Nanobody mutations against a UspA domain-containing protein

Target, a UspA domain-containing protein from Actinomycetes: MHVIVATDGSKQSLAAAKKLKSFADPTKITDISVIAVIRPLASVAFADELSGGSTYAAGPETSFRRAAEAASEVVAAVFDGWGPTVHKRIRSGSPANELIKAAKQLDAGLVVVASGGRGLSDAVLVGSTAQRVQHYAPCPVLVVRPKPRQRR

Starting nanobody, numbered sequentially along the chain: QVQLVESGGGLVQAGGSLRLSCAASRRTVYPLSMAWFRQAPGKEREFVAKITTFSGSTTYGDSVKGRFTISRDNAEYLVYLQMDSLKPEDTAVYYCAAALYVSDDVGEEEFQYWGQGTQVTVSS

Modelled complex:
């Protein structure tokens, strides 16, 4: 099956990828698509700070895309040498909607998402909404959470 | 992998200023945040400042807030620590660190790559 692993550059999204690897049988997975979703609305004012103030290669969307590329590379590296073919994909738009679209387009058998991400307030990557993905995804969804405090 | 090299350390008088630099080189992955830590003789390593690589969000340790400024140059993969109003208590080895994710936490365990350190000595 094809598995989608969502990332927003957070510790929690990296942990979600490691969690999948900790229990899944790689011989039953043909492909893994690591998907980062960015927002297209970042202002031009950030281009000067991020790029050194210039011109054609330095827009805010370019900086957010570079952050998304870095995040997807980190998550993809979790699956290096594990068996499945790994793809890195960057999508632009609403996180839940883009993940649902990707699941349909790729005929995914599983979508892996994290819950309770931190660092998303940096507005570089837009985190996924696990509840919306669970509700509308055309396939099973694995939601990986931080372990709650044990109460018994 | 990420390699980190610090520079700009040295001897400075109290009240003076110094700027540290950290050059990041990567082989396989690009770090999402970078930080400075310091360790004085006989003490545990202490968080100084953190910056996210592309968005530029910053966090400072309480003992340096208002005196130190972290900044970056993404075109040259450099991170800077501008240290103003230096005190003898700022004497330490300063380490550059890098993380493969964004986190609110500033503990040493959040950073996967470390430089060798640069000495800063502030005389009375």
């Amino acid at each position: 099956m094809h598995v989608i692993v969502a990332t927003d550059g957070s510790k929690q999204s990296l942990a979600a990828a490691k969690k999948l690897k900790s229990f899944a049988d790689p011989t039953k997975i043909t492909d893994i698509s690591v998907i980062a979703v960015i927002r297209p609305l970042a202002s031009v004012a950030f281009a000067d700070e991020l790029s050194g103030g210039s011109t054609y290669a330095a827009g805010p969307e370019t900086s957010f895309r570079r952050a998304a590329e870095a995040a997807s590379e980190v998550v993809a590296a979790v699956f290096d040498g594990w068996g499945p073919t790994v793809h890195k994909r960057i999508r632009s738009g609403s996180p839940a909607n883009e993940l649902i679209k990707a699941a349909k387009q790729l005929d995914a058998g599983l979508v892996v998402v994290a819950s309770g991400g931190r660092g998303l307030s940096d507005a570089v990557l837009v985190g996924s909404t696990a509840q919306r993905v669970q509700h509308y995804a055309p396939c099973p969804v694995l939601v990986v959470r931080p372990k709650p405090r044990q109460r018994r | 992998q990420v390699q980190l090299v610090e520079s700009g350390g040295g001897l400075v008088q109290a009240g003076g200023s110094l700027r540290l630099s950290c050059a990041a080189s990567r082989r396989t992955v690009y770090p999402l945040s970078m930080a400075w830590f310091r360790q004085a003789p006989g003490k545990e390593r202490e968080f100084v400042a953190k910056i996210t690589t592309f968005s530029g969000s910053t966090t400072y340790g309480d003992s340096v807030k208002g005196r130190f400024t972290i900044s970056r140059d993404n075109a040259e993969y450099l991170v800077y620590l501008q240290m103003d109003s230096l005190k003898p208590e700022d004497t330490a080895v300063y380490y550059c660190a890098a993380a493969l994710y964004v986190s609110d936490d500033v503990g040493e365990e959040e950073f996967q790559y470390w430089g060798q350190g640069t000495q800063v000595t502030v005389s009375s």

All structures and binding outcomes here are computed, not measured.

Mutant 1. The mutation is tyrosine 101 to phenylalanine, in the binder's CDR3, where the tyrosine rests against target Ser10, Lys11 and Leu14. Predicted binding is much weaker than for the starting design, which remains the parent. The model cannot place the mutant reliably, and the parent's contacts do not explain why removing a hydroxyl costs so much.

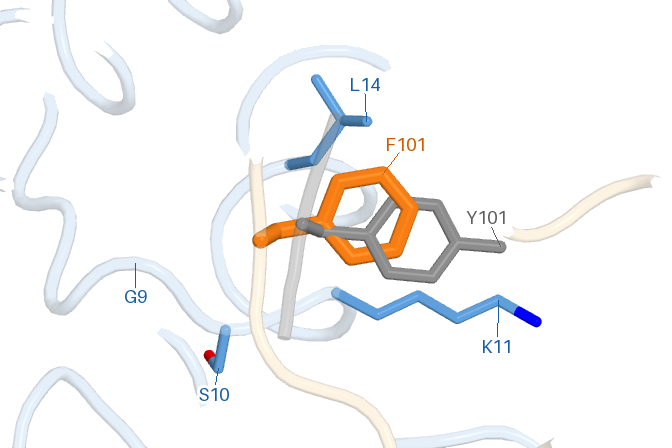
Tyrosine 101 (old side chain, gray) to phenylalanine (new, orange), with target Gly9, Ser10, Lys11 and Leu14 (blue). Throughout, dashed lines are the polar contacts of just the one model drawn; some don't hold up in repeat predictions, and the text doesn't count them.

Mutant 2. Threonine 52 to serine and serine 55 to histidine, in CDR2, accompany leucine 100 to phenylalanine in CDR3. Of the old residues, only Leu100 has a steady partner, target Val74. Predicted affinity decreases sharply. No dependable binding mode emerges, and the loss cannot be assigned to any one mutation.

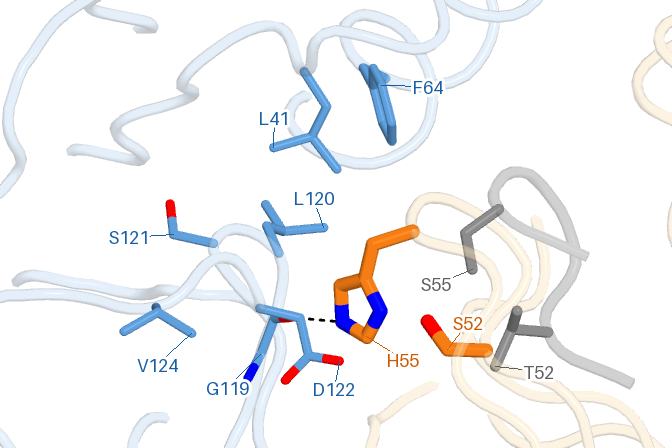
Serine 55 to histidine and threonine 52 to serine, with target Phe64, Gly119, Leu120 and Asp122.

Mutant 3. Serine 55 to aspartate replaces a CDR2 residue with no lasting target contact. The predicted effect is positive, and this becomes the parent. Asp55 only grazes target Phe64, but the binder shifts: in CDR1, Tyr30 gains target Arg66 and Ala67, Leu32 trades Ala70 and Ala71 for Ala67, and Val29 leaves Val74. The benefit may come from this reseating along the target helix.

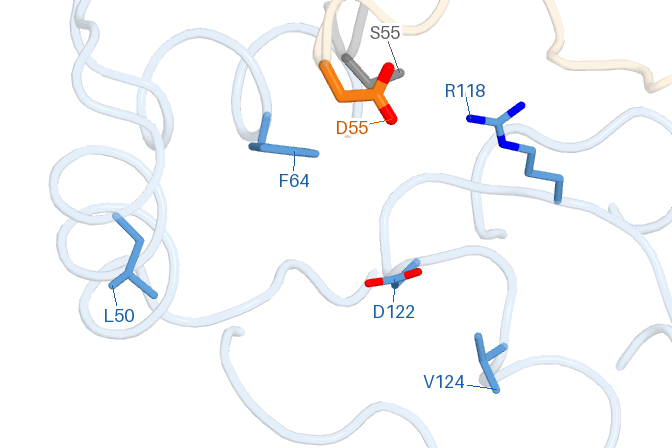
Serine 55 to aspartate, with target Phe64, Arg118 and Asp122.

Mutant 4. Serine 57 to arginine in CDR2 joins glycine 107 to aspartate and glutamate 110 to aspartate in CDR3. Beforehand, only Glu110 engages the target, through packing and a salt bridge with Lys11. Predicted affinity increases, and all three mutations carry forward. Asp110 keeps the bridge, while Asp107 finds no steady partner. Arg57 hydrogen-bonds to the backbone of target Gly119, despite the like charge of target Arg118 nearby. That bond may help, but its share is not isolated.

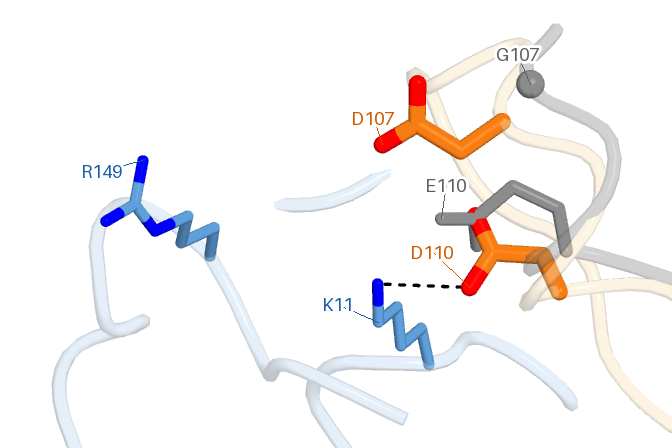
Glutamate 110 to aspartate and glycine 107 to aspartate, with target Lys11 and Arg149.

Mutant 5. The mutations are aspartate 55 to serine, aspartate 105 to lysine and aspartate 110 to arginine. In the parent, Asp55 lies against target Phe64, while Asp105 brushes target Lys11 and Asp110 pairs with it. By the model, this mutant is far less likely to bind. Its placement is uncertain. The new positive charges plausibly repel Lys11, though the serine may also contribute.

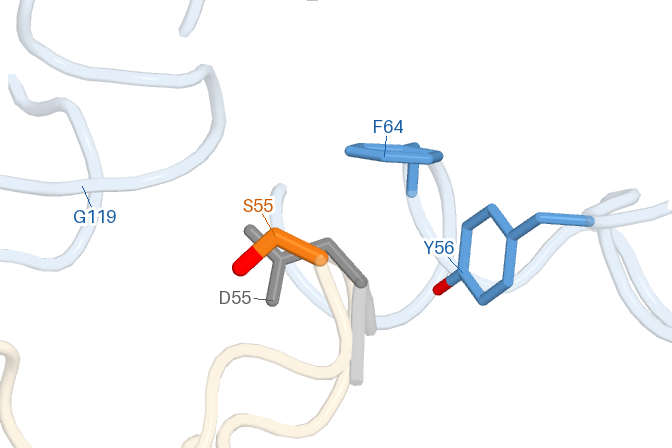
Aspartate 55 to serine, laid onto the parent's pose, with target Tyr56, Phe64 and Gly119.

Mutant 6. Tyrosine 101 to isoleucine swaps the ring touching target Lys11 and Leu14 for a branched aliphatic group. Predicted binding is about unchanged, so the parent stays. Ile101 keeps both contacts, binder Asp107 gains a salt bridge to Lys11, and Asp55 loses target Phe64. An aromatic ring appears dispensable here, at least in this parent.

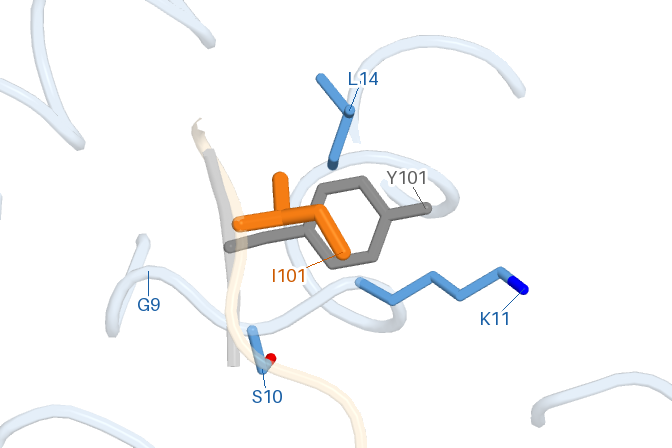
Tyrosine 101 to isoleucine, with target Gly9, Ser10, Lys11 and Leu14.

Mutant 7. Aspartate 110 to serine puts a neutral group in place of the CDR3 carboxylate paired with target Lys11. The mutant is expected to be a much weaker binder. Ser110 makes no stable contact, which suggests that the charge pair and its packing are a major anchor.

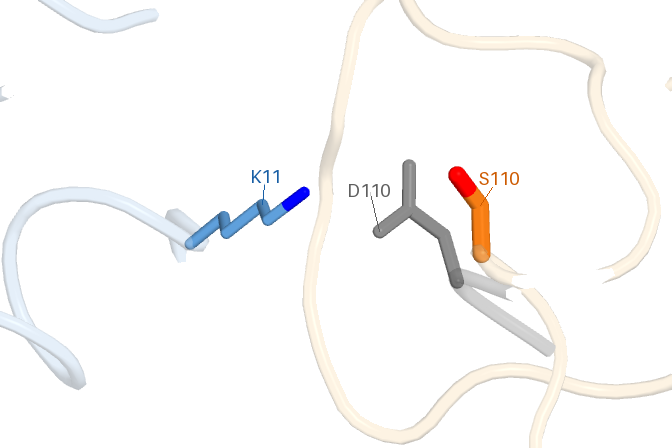
Aspartate 110 to serine, with target Lys11.

Mutant 8. Aspartate 55 to glutamate lengthens the side chain lying against target Phe64 and keeps its charge. Predicted affinity decreases. Glu55 reaches both Phe64 and target Leu120, and the binder moves. Its Val29 and Leu32 recover their earlier helix contacts, while Tyr30 loses target Arg66, Ala67 and Ala70. The extra methylene seems to undo the seating seen with aspartate.

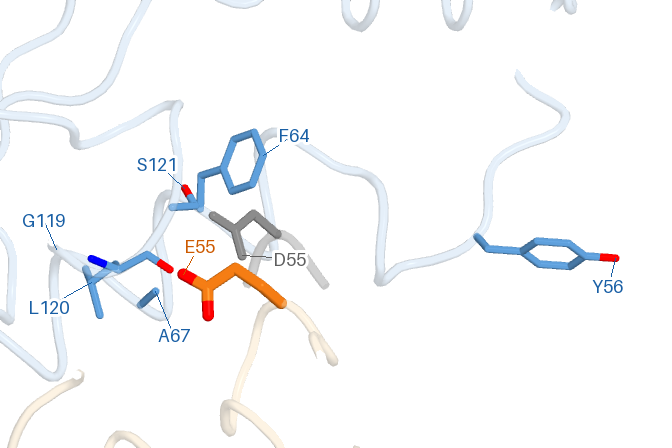
Aspartate 55 to glutamate, with target Phe64, Ala67 and Leu120.

Mutant 9. Arginine 57 to glycine comes with tyrosine 101 to asparagine and aspartate 105 to asparagine. Arg57 bonds to the target's Gly119 backbone, Tyr101 meets target Lys11 and Leu14, and Asp105 lightly touches Lys11. The predicted effect is strongly negative. The model finds no convincing complex. Losing a hydrogen bond, nonpolar surface or a charge could each be responsible.

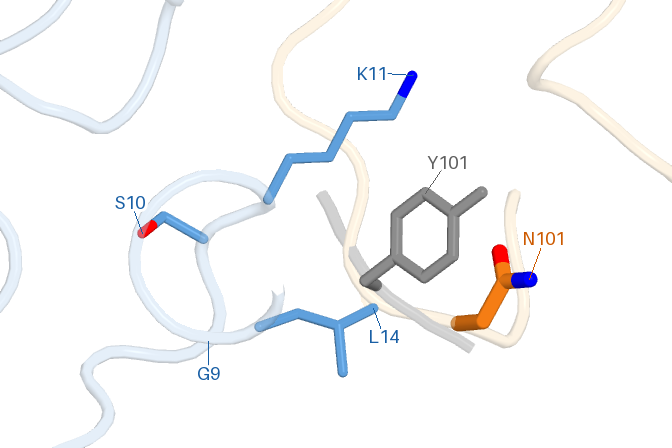
Tyrosine 101 to asparagine, with target Gly9, Ser10, Lys11 and Leu14.

Mutant 10. Phenylalanine 54 to methionine alters a CDR2 residue nestled among target Phe64, Ala67, Gly119 and Leu120. Predicted binding is weaker. Met54 adds target Ser63 but loses Gly119, and binder Asp55 leaves Phe64 for the backbone of target Asp122. A flexible chain probably fills this space between helix and loop less well than a flat ring.

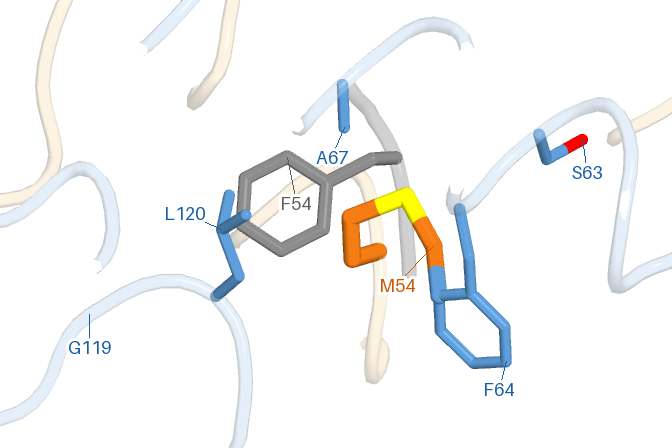
Phenylalanine 54 to methionine, with target Ser63, Phe64, Ala67, Gly119 and Leu120.

Mutant 11. Arginine 26 to lysine and tyrosine 30 to valine, in CDR1, join phenylalanine 54 to tyrosine. Arg26 sits near target Arg66, Tyr30 covers target Arg66, Ala67 and Ala70, and Phe54 spans helix and loop. Predicted affinity decreases greatly. Lys26 has no steady contact, Val30 only skims Ala70, and Tyr54 misses target Gly119. Reduced helix coverage is a possible cause, inseparable here from the other changes.

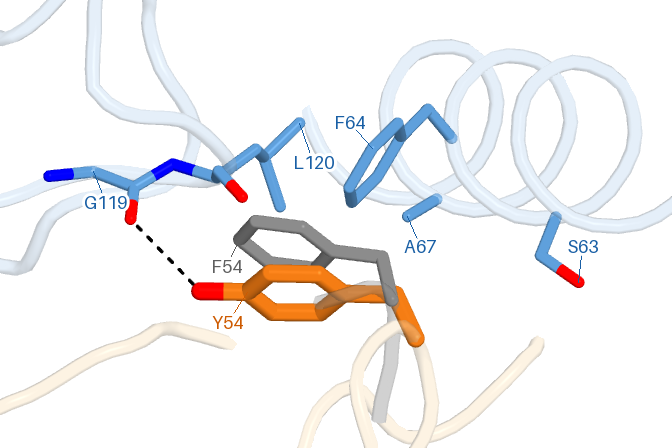
Phenylalanine 54 to tyrosine, with target Phe64, Ala67, Gly119 and Leu120.

Mutant 12. Phenylalanine 54 to leucine keeps a hydrophobic residue at the site formed by target Phe64, Ala67, Gly119 and Leu120. The model rates this mutant less likely to bind. Leu54 picks up target Ser63 but gives up Ala67 and Gly119, and binder Asp55 leaves Phe64 and lies near the like-charged target Asp122. Hydrophobicity alone appears insufficient without the ring's reach.

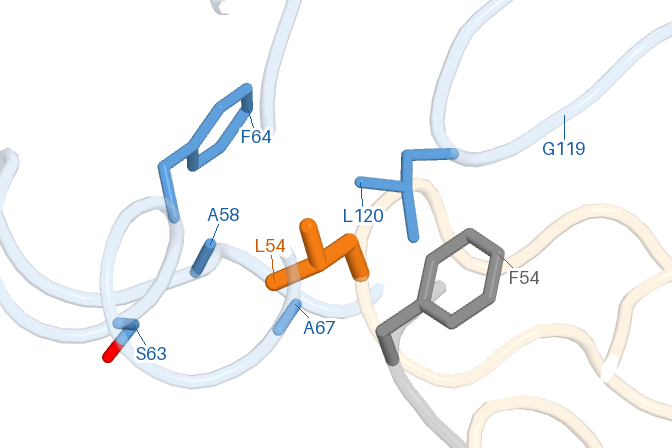
Phenylalanine 54 to leucine, with target Ser63, Phe64, Ala67, Gly119 and Leu120.

Mutant 13. Tyrosine 30 to valine, aspartate 55 to glycine and valine 102 to threonine change all three CDRs. Tyr30 and Asp55 lean on the target helix, and the Val102 backbone hydrogen-bonds to the backbones of target Gly9 and Lys11. A far weaker binder is expected. With no reliable placement, the contacts cannot show which mutation matters most.

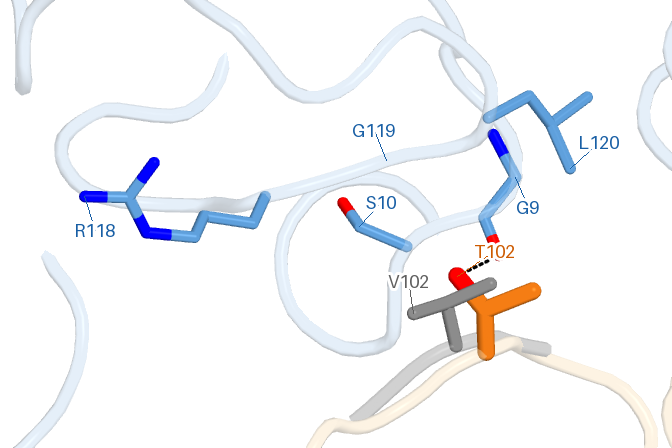
Valine 102 to threonine, with target Gly9, Ser10 and Gly119.

Mutant 14. Aspartate 55 to serine, now alone, restores the starting residue where the parent touches target Phe64. Predicted binding is much weaker. The model no longer settles on a bound arrangement, consistent with aspartate stabilizing the binder's seating. This mutation alone could therefore account for mutant 5, leaving charge repulsion there unproven.

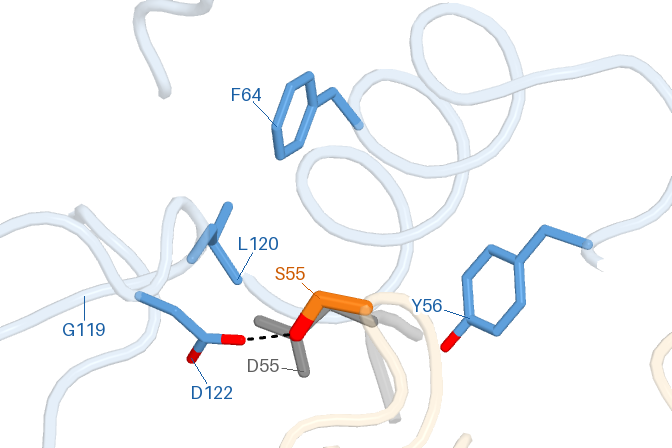
Aspartate 55 to serine, with target Phe64, Gly119, Leu120 and Asp122.

Mutant 15. Serine 33 to glutamate adds a charge at a CDR1 position lacking a steady target partner. Predicted binding is stronger, and this mutant becomes the parent. Glu33 has no steady partner either, but binder Asp104 gains a hydrogen bond to target Gln12. The effect may be indirect, through CDR3 positioning or longer-range attraction to the site's basic residues.

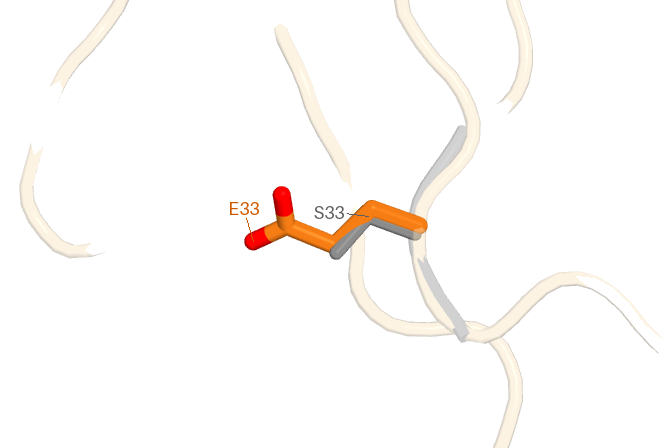
Serine 33 to glutamate, with no target residue close enough to draw.

Mutant 16. Phenylalanine 54 to isoleucine replaces a ring that now meets target Ser63, Phe64, Ala67, Gly119 and Leu120. The predicted effect is large and negative. Ile54 holds the helix but loses both loop residues, and although binder Leu32 reaches Leu120, Asp55 and Asp104 lose their target partners. A side chain branched close to the backbone seems poorly shaped to span this gap.

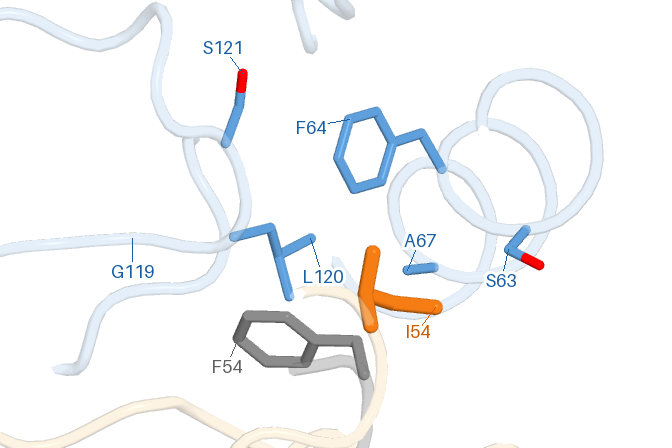
Phenylalanine 54 to isoleucine, with target Ser63, Phe64, Ala67, Gly119 and Leu120.

Mutant 17. Leucine 100 to isoleucine changes the CDR3 residue resting on target Val74. Predicted affinity holds about level, and the parent is kept. Ile100 still touches Val74, while binder Ser103 loses target Lys11. This nonpolar contact apparently tolerates either branching pattern.

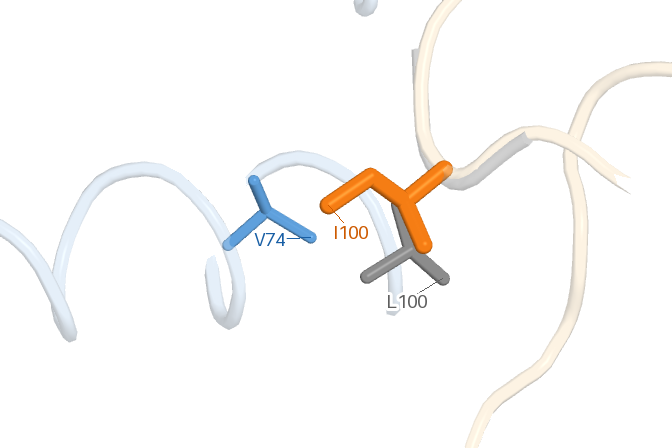
Leucine 100 to isoleucine, with target Val74.

The best design is mutant 15, with predicted binding far stronger than that of the starting nanobody. It carries serine 33 to glutamate, serine 55 to aspartate, serine 57 to arginine, glycine 107 to aspartate and glutamate 110 to aspartate.

Final sequence: QVQLVESGGGLVQAGGSLRLSCAASRRTVYPLEMAWFRQAPGKEREFVAKITTFDGRTTYGDSVKGRFTISRDNAEYLVYLQMDSLKPEDTAVYYCAAALYVSDDVDEEDFQYWGQGTQVTVSS

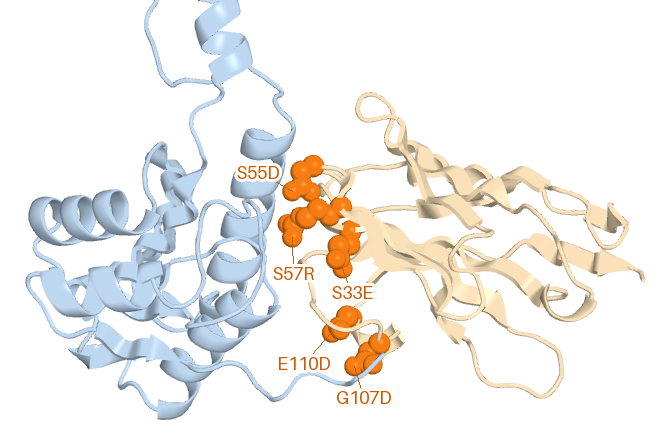
The final complex, with the target pale blue, the binder pale orange and the mutated side chains as orange spheres.

The predictions favor a binder that grips both the target's helix-loop gap and the region around its Lys11. For the gap, they prefer phenylalanine at binder position 54, reaching from target Phe64 and Ala67 to Gly119 and Leu120, with a short, acidic Asp55 beside it. Binder Tyr30 and Leu32 cover the helix and Arg57 bonds to the loop, though none of these is tested alone. At target Lys11, they favor a carboxylate at binder position 110, alongside backbone hydrogen bonds from Val102. Binder Glu33 helps without a steady contact.

Nonpolar packing allows some latitude: leucine or isoleucine serves at binder position 100, and tyrosine or isoleucine at 101, although phenylalanine at 101 fares badly in the starting design. The predictions argue against aliphatic replacements at 54, serine or glutamate at 55, and removing the negative charge at 110.